# Mutating a minibinder against an IrrE-like domain

The target is an IrrE N-terminal-like domain-containing protein from Bacteroidota, and the sequence shown may be just one domain of it.

Target sequence: MAPVKLRYGFKAEAERISTKLREEVGVHPCAKLCAFALAKHLNLTVYKATEFLTDETSLSLLEGTNGYKNEWSALTMLNKDDKRIIIYNPFNSEVRQQSDLMHEIAHVICKHELSNETLTFKVPFGMREYNPIQEEEAKCLGSSLQLSKPSLYWARKRNLTHEQISQVFNASVEMVRYRMAMTGIYKKK

Its binding site spans helices, strands and loops, with a hydrophobic patch around F52, W72 and L75, an exposed strand edge at T76 and L78, and a polar region around E104 and H107.

Starting binder, 63 residues: MIRLVFRGRRNSIALFLRVLRRDPVSVLRRLGIDADPSDVRIYVERGSSGRDYLYVEVRRVLR

Modelled complex:
């Protein structure tokens, strides 16, 4: 299977989008951008999973208690008037909630489709023709929304560790490493 | 006809599906859709990236 590559210039476009959205929300280019604030700015409806899942078994699954393992992340829904809704797990860590929301918001910004309705051919039962570029685009843009280049330069100038950057921007250490590799903006020696 | 598409990880979709099948009217009402249970069709398609797609089709909306 061939590696999935972003189109040329997409990374630069994602940075421009991140910068523009920070400006529109009223957030400094170097500052943390809260995914909930961004969703509100984009008129996205965000629901807690607990608004739909109220029985004891469902709550235990969301919490990962009573012998259940919490594997719930966010869901995205497209309704008939092309509105998008995000349903997130309020029991997940704040960091996980941010990354889950940013990923789904990225799909909305990129106008990624949620169905096979645009296919010219039927796909076999149980299979879905999937555009892997869309997931890579969402990963790239979502990460740029969480950790912008200005944020990374700011952190480098202050000699912050990966853990300190993670705490400042409410992003996982894995996300910090990913962004540094993607941008080439590494800690000073 | 209204068609809703939910995308998420397999376990998230499986849990939402279970609740949706038990009480589709309640879930749909929370989303602003009034429908008779007999007009609701629910099915899942498996995706290649560990994400599944849950379809809710509502043939006739009451309100």
């Amino acid at each position: 299977m061939a590696p999935v590559k972003l189109r040329y210039g997409f990374k630069a476009e994602a940075e421009r989008i991140s910068t523009k959205l920070r400006e529109e929300v009223g957030v400094h280019p170097c500052a943390k951008l809260c995914a909930f604030a961004l969703a509100k700015h984009l008129n996205l409806t965000v629901y807690k999973a607990t608004e739909f899942l109220t029985d004891e078994t469902s709550l235990s699954l969301l919490e990962g208690t009573n012998g259940y393992k919490n594997e719930w992340s966010a869901l995205t829904m497209l309704n008939k008037d092309d509105k998008r809704i995000i349903i997130y797990n309020p029991f997940n860590s704040e960091v996980r909630q941010q990354s889950d929301l940013m990923h789904e918001i990225a799909h909305v910004i990129c106008k990624h489709e949620l169905s096979n309705e645009t296919l010219t051919f039927k796909v076999p039962f149980g299979m879905r023709e999937y555009n892997p570029i869309q997931e890579e685009e969402a990963k790239c843009l979502g990460s740029s929304l969480q950790l912008s280049k200005p944020s990374l330069y700011w952190a480098r100038k202050r000699n912050l560790t990966h853990e300190q950057i993670s705490q400042v921007f409410n992003a996982s250490v894995e996300m910090v490493r990913y962004r540094m590799a993607m941008t080439g903006i590494y800690k000073k020696k | 006809m209204i068609r809703l598409v939910f995308r998420g990880r397999r376990n998230s979709i499986a849990l939402f599906l279970r609740v949706l099948r038990r009480d589709p009217v309640s879930v749909l009402r929370r989303l602003g859709i009034d429908a008779d249970p007999s007009d609701v069709r629910i099915y899942v398609e498996r995706g290649s990236s560990g994400r599944d797609y849950l379809y809710v089709e509502v043939r006739r909306v009451l309100r």

The binder lays its first strand along that edge and its first helix across the patch. All structures and binding outcomes here come from prediction, not from laboratory measurement.

## Round 1: V to A at position 19

With this first-helix mutation, the binder is predicted to hold the target about as firmly as before. Valine packs against target L53, whereas alanine only grazes F52 and L53, so this contact seems to contribute little. The starting design stays.

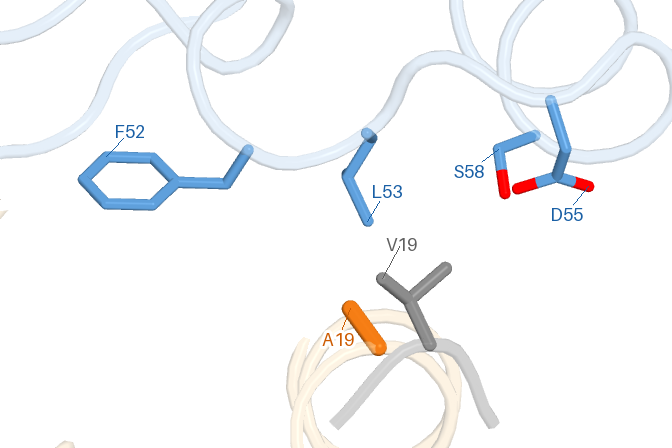
Position 19, V to A, near target F52 and L53, with the old side chain gray, the new one orange and target residues blue. The close-ups each come from a single predicted structure, whose polar contacts are dashed; a bond that most other predictions lack is treated as absent in the text.

## Round 2: V to I at position 5

Judged against the best design so far, this variant's predicted hold is neither firmer nor looser. The first-strand residue loses its packing on target L114 but keeps its backbone hydrogen bond to L78, which either side chain permits. Valine stays.

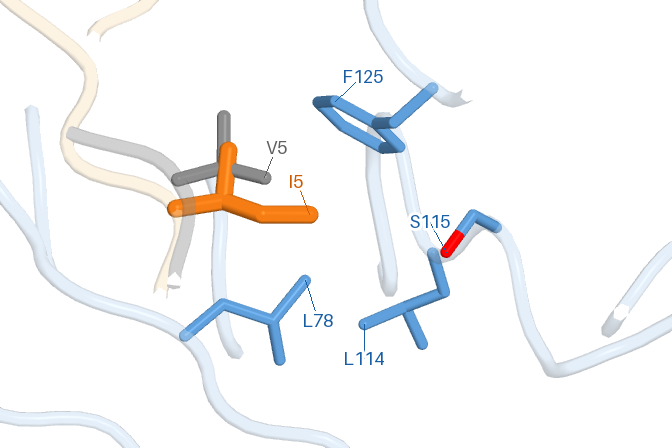
Position 5, V to I, near target L78 and L114.

## Round 3: R to S at position 18, R to G at position 22

This variant underperforms the best design so far in predicted binding and is dropped. Binder R18 only brushes the target, but R22 forms a salt bridge with target D55. Neither replacement keeps a steady contact. The lost bridge could explain the decline, as could glycine loosening the helix.

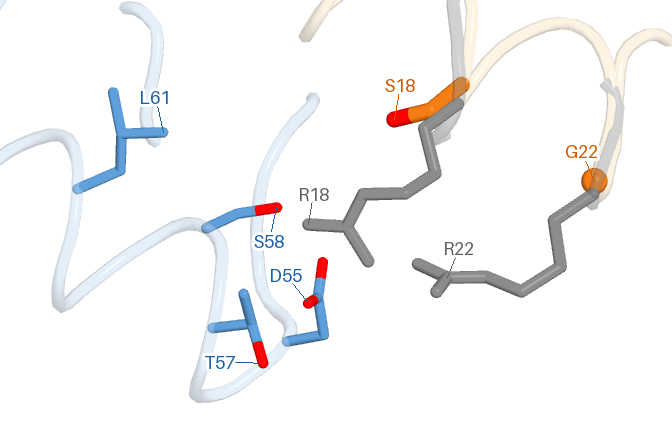
Positions 18, R to S, and 22, R to G, near target D55 and S58.

## Round 4: F to Y at position 16

With tyrosine, the binder is expected to hold far less firmly, and the mutation is discarded. Binder F16 sits among target F52, W72, L75 and I87, while the variant has no reliable modelled placement. This hydrophobic pocket probably offers the added hydroxyl neither room nor a hydrogen-bond partner.

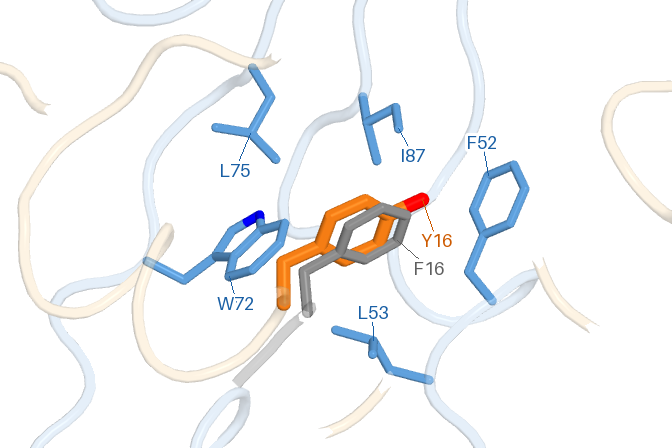
Position 16, F to Y, among target F52, W72, L75 and I87.

## Round 5: N to D at position 11

The predicted hold is looser than that of the best design so far. Asparagine, in the first helix, hydrogen-bonds to target E71. Aspartate still packs there but loses the bond and brings like charges together, a likely source of repulsion. Asparagine stays.

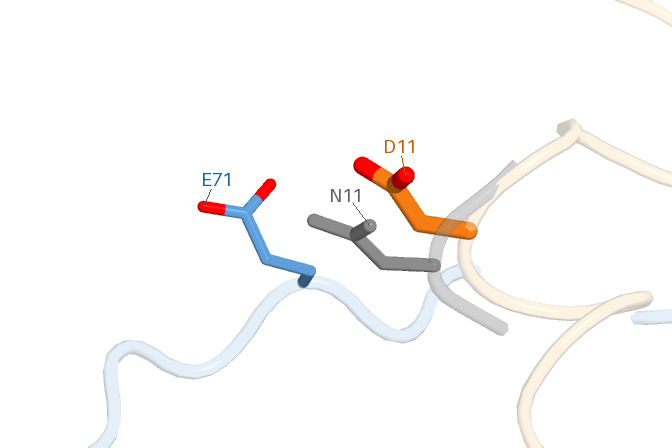
Position 11, N to D, beside target E71.

## Round 6: N to L at position 11, I to S at position 13

This pair falls far behind in predicted binding and is dropped. Leucine cannot make binder N11's side-chain hydrogen bond to target E71, and serine lacks the nonpolar bulk that I13 sets against target L75. The modelled complex is too uncertain to show which change matters.

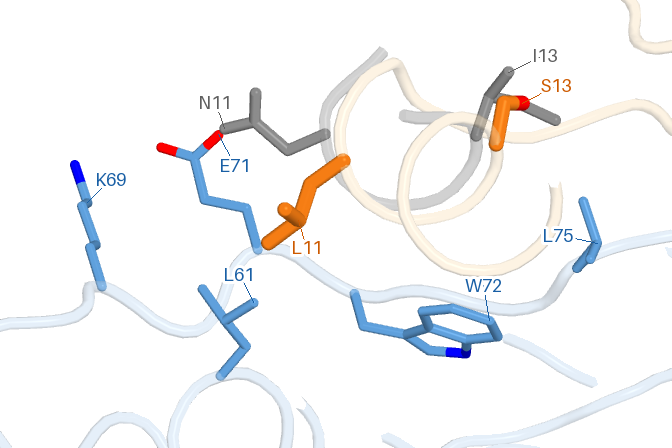
Positions 11, N to L, and 13, I to S, near target E71 and L75.

## Round 7: R to F at position 9, Y to Q at position 53

With these strand mutations, the binder is predicted to hold much less firmly, and neither is kept. Binder R9 lies lightly against target S73, while Y53 packs on target L114 and R128. Losing that ring may hurt, but the variant has no dependable pose and the two effects cannot be separated.

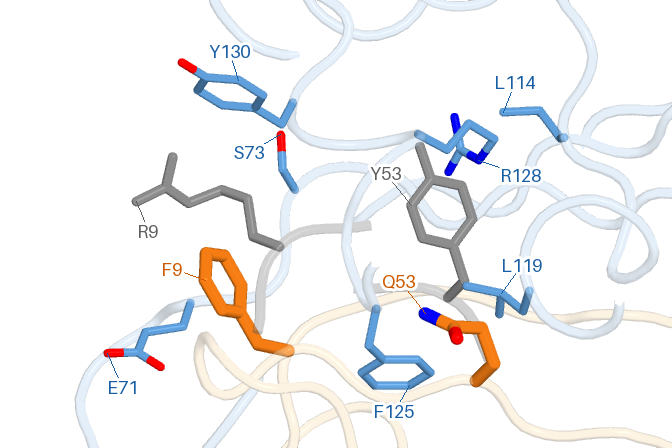
Positions 9, R to F, and 53, Y to Q, near target S73, L114 and R128.

## Round 8: I to Q at position 13, Y to M at position 53

Against the best design so far, the computed hold is looser, so both are set aside. Glutamine only skims target L75, and methionine packs on target E113 instead of L114 and R128. Binder R51 also loses its salt bridge to target E104. Any of these shifts could contribute.

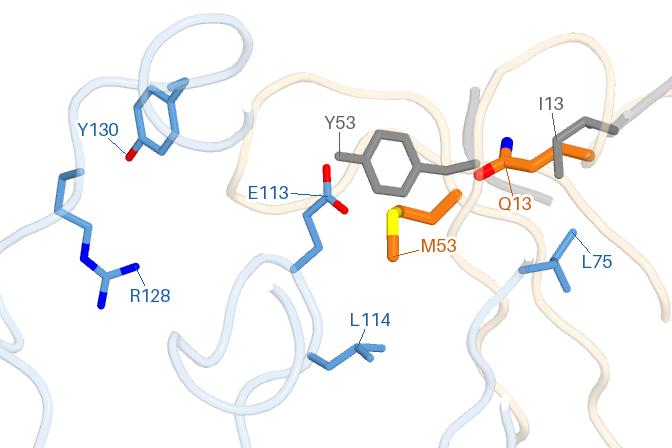
Positions 13, I to Q, and 53, Y to M, near target L75, E113 and R128.

## Round 9: G to F at position 8, R to E at position 22

This variant trails by a wide margin in predicted binding and is discarded. Binder G8, in the first strand, lies close to target A74 and L75, where a ring may not fit. Glutamate at 22 would face target D55 with a like charge. With no trustworthy pose, both explanations remain conjecture.

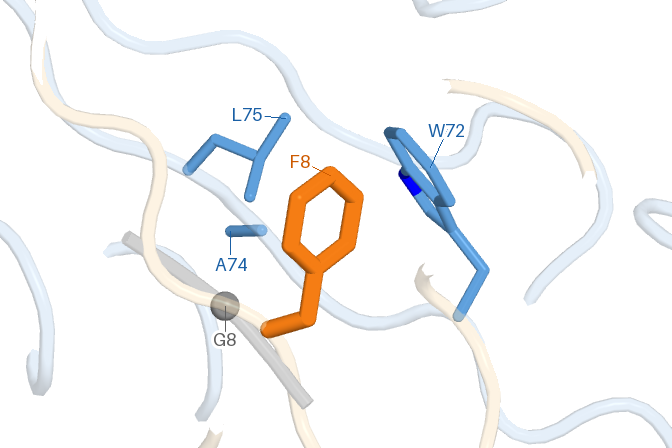
Position 8, G to F, near target W72, A74 and L75.

## Round 10: V to I at position 5, S to N at position 12

With this pair, the binder is predicted to hold more firmly, and it becomes the best design so far. Binder S12 hydrogen-bonds to the backbone of target S73. Asparagine keeps that bond and adds others to W72, A74 and the S73 side chain, its amide suiting this polar backbone. Binder I5 now packs on target L78, L114 and L119. Since isoleucine alone made no difference in round 2, the gain probably comes from asparagine, alone or in concert with it.

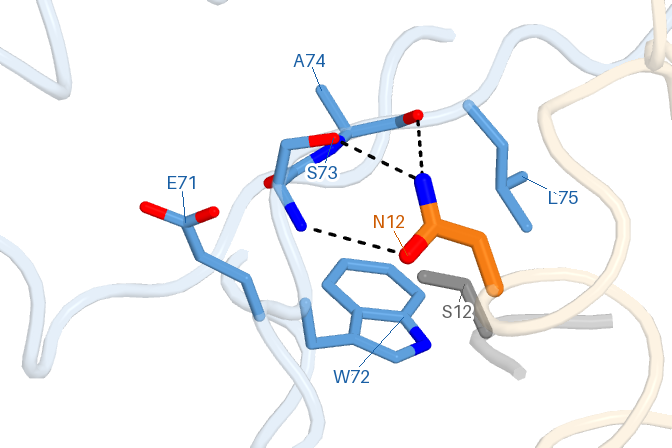
Position 12, S to N, beside target W72, S73 and A74.

## Round 11: Y to W at position 55

The expected hold is about equal to that of the best design so far. This third-strand residue trades a glancing contact with target R128 for one with N116, so the larger ring apparently finds little extra surface. Tyrosine stays.

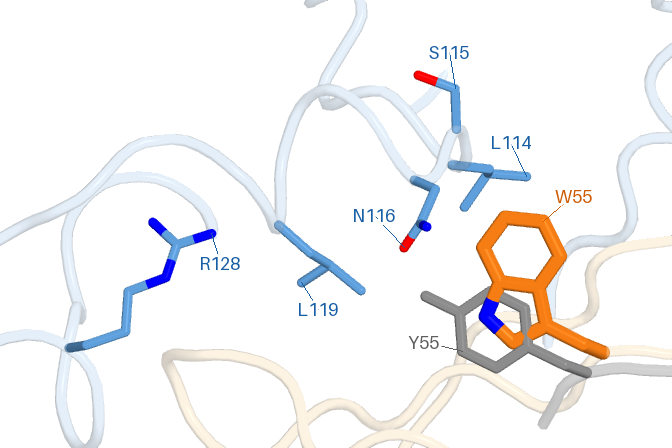
Position 55, Y to W, near target N116 and R128.

## Round 12: I to V at position 13

This variant outperforms the best design so far in predicted binding and replaces it. Since round 10, binder I13 has made only slight contact with target L75, and valine does the same. The contacts do not explain the gain.

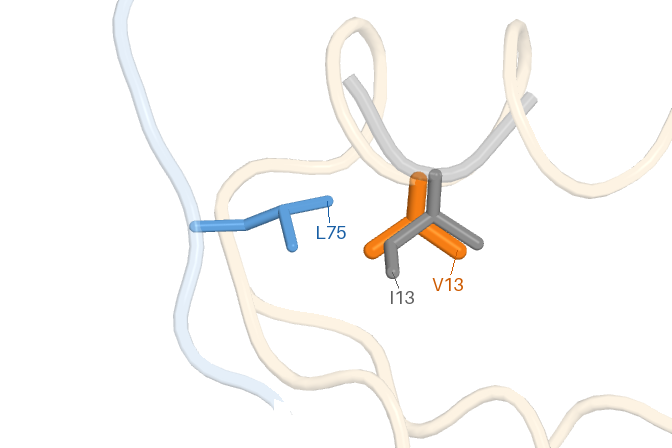
Position 13, I to V, beside target L75.

## Round 13: L to M at position 15, S to V at position 48

With these mutations, the modelled binder holds far less firmly, and both are dropped. Binder L15 packs on target L53, S58, L61, L62 and W72, but unbranched methionine misses L53 and L62. In the binder's loop, valine loses serine's close fit against target Y130. Binder F16 also loses contact with target W72. Poorer packing at either position could be responsible.

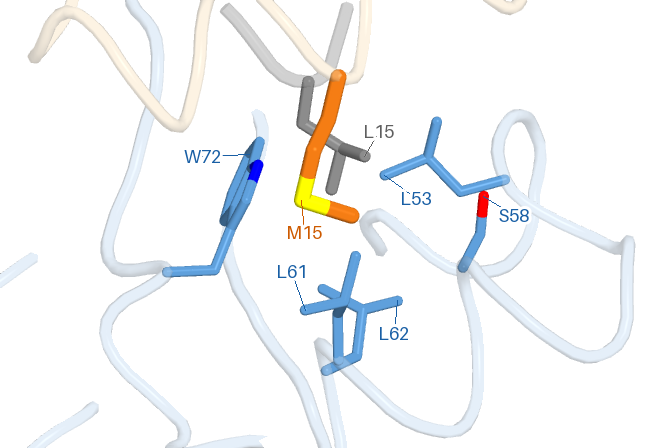
Position 15, L to M, among target L53, L61, L62 and W72.

## Round 14: R to F at position 51

The predicted hold is far looser than that of the best design so far. Binder R51, in the third strand, forms salt bridges with target E104, E113 and E135. Phenylalanine keeps only packing on E135, presumably leaving this acidic cluster without its positive partner. Arginine stays.

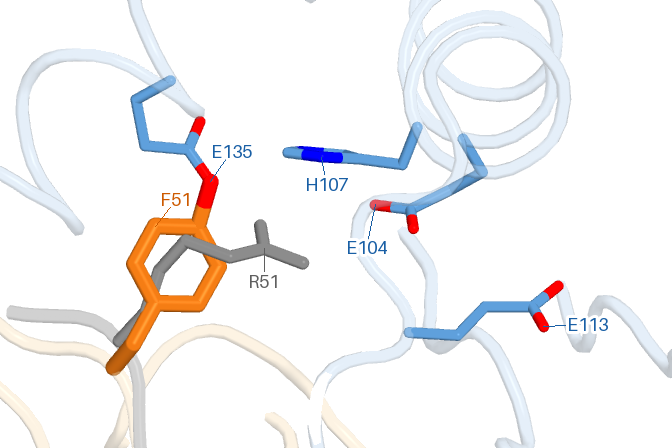
Position 51, R to F, among target E104, E113 and E135.

## Round 15: R to Y at position 7

This variant surpasses the best design so far in predicted binding and is kept. By this point binder R7 has lost its original salt bridge to target E104, instead packing on E113 and hydrogen-bonding to its backbone. Tyrosine preserves the strand's backbone bond to target T76, packs on H107, H112 and E113, and hydrogen-bonds to Q134. A ring with a polar tip seems to suit this histidine-lined surface.

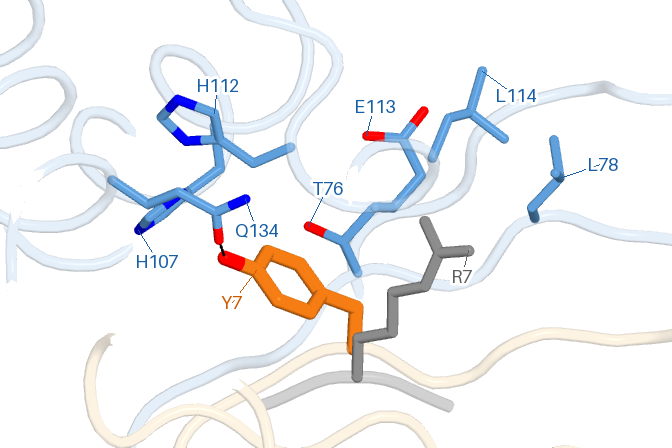
Position 7, R to Y, near target H107, H112 and Q134.

## The resulting design

The best design overall carries V to I at position 5, R to Y at 7, S to N at 12 and I to V at 13. It is predicted to bind far better than the start, with a confidently modelled interface.

Final sequence: MIRLIFYGRRNNVALFLRVLRRDPVSVLRRLGIDADPSDVRIYVERGSSGRDYLYVEVRRVLR

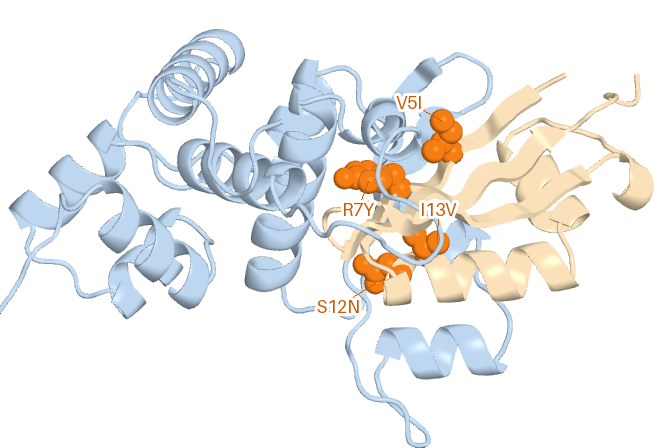
The final complex, with the target pale blue, the binder pale orange and the mutated side chains as orange spheres.

## What this target wants

The predictions favor a binder strand that pairs with target T76 and L78 through positions 7 and 5, with tyrosine at 7 against the histidines. They favor phenylalanine at 16 in the hydrophobic pocket, asparagines at 11 and 12 along target E71 to A74, and arginine at 51 facing the glutamates. Valine is preferred to isoleucine at 13, while positions 5, 19 and 55 tolerate the conservative changes tried.

Binder L15, R22, S48 and Y53 also contact the target and look worth keeping, as does the small G8, although each was changed only alongside another mutation. The predictions argue against a hydroxyl on the ring at 16, a negative charge beside target E71, and a hydrophobic ring in place of the positive charge at 51.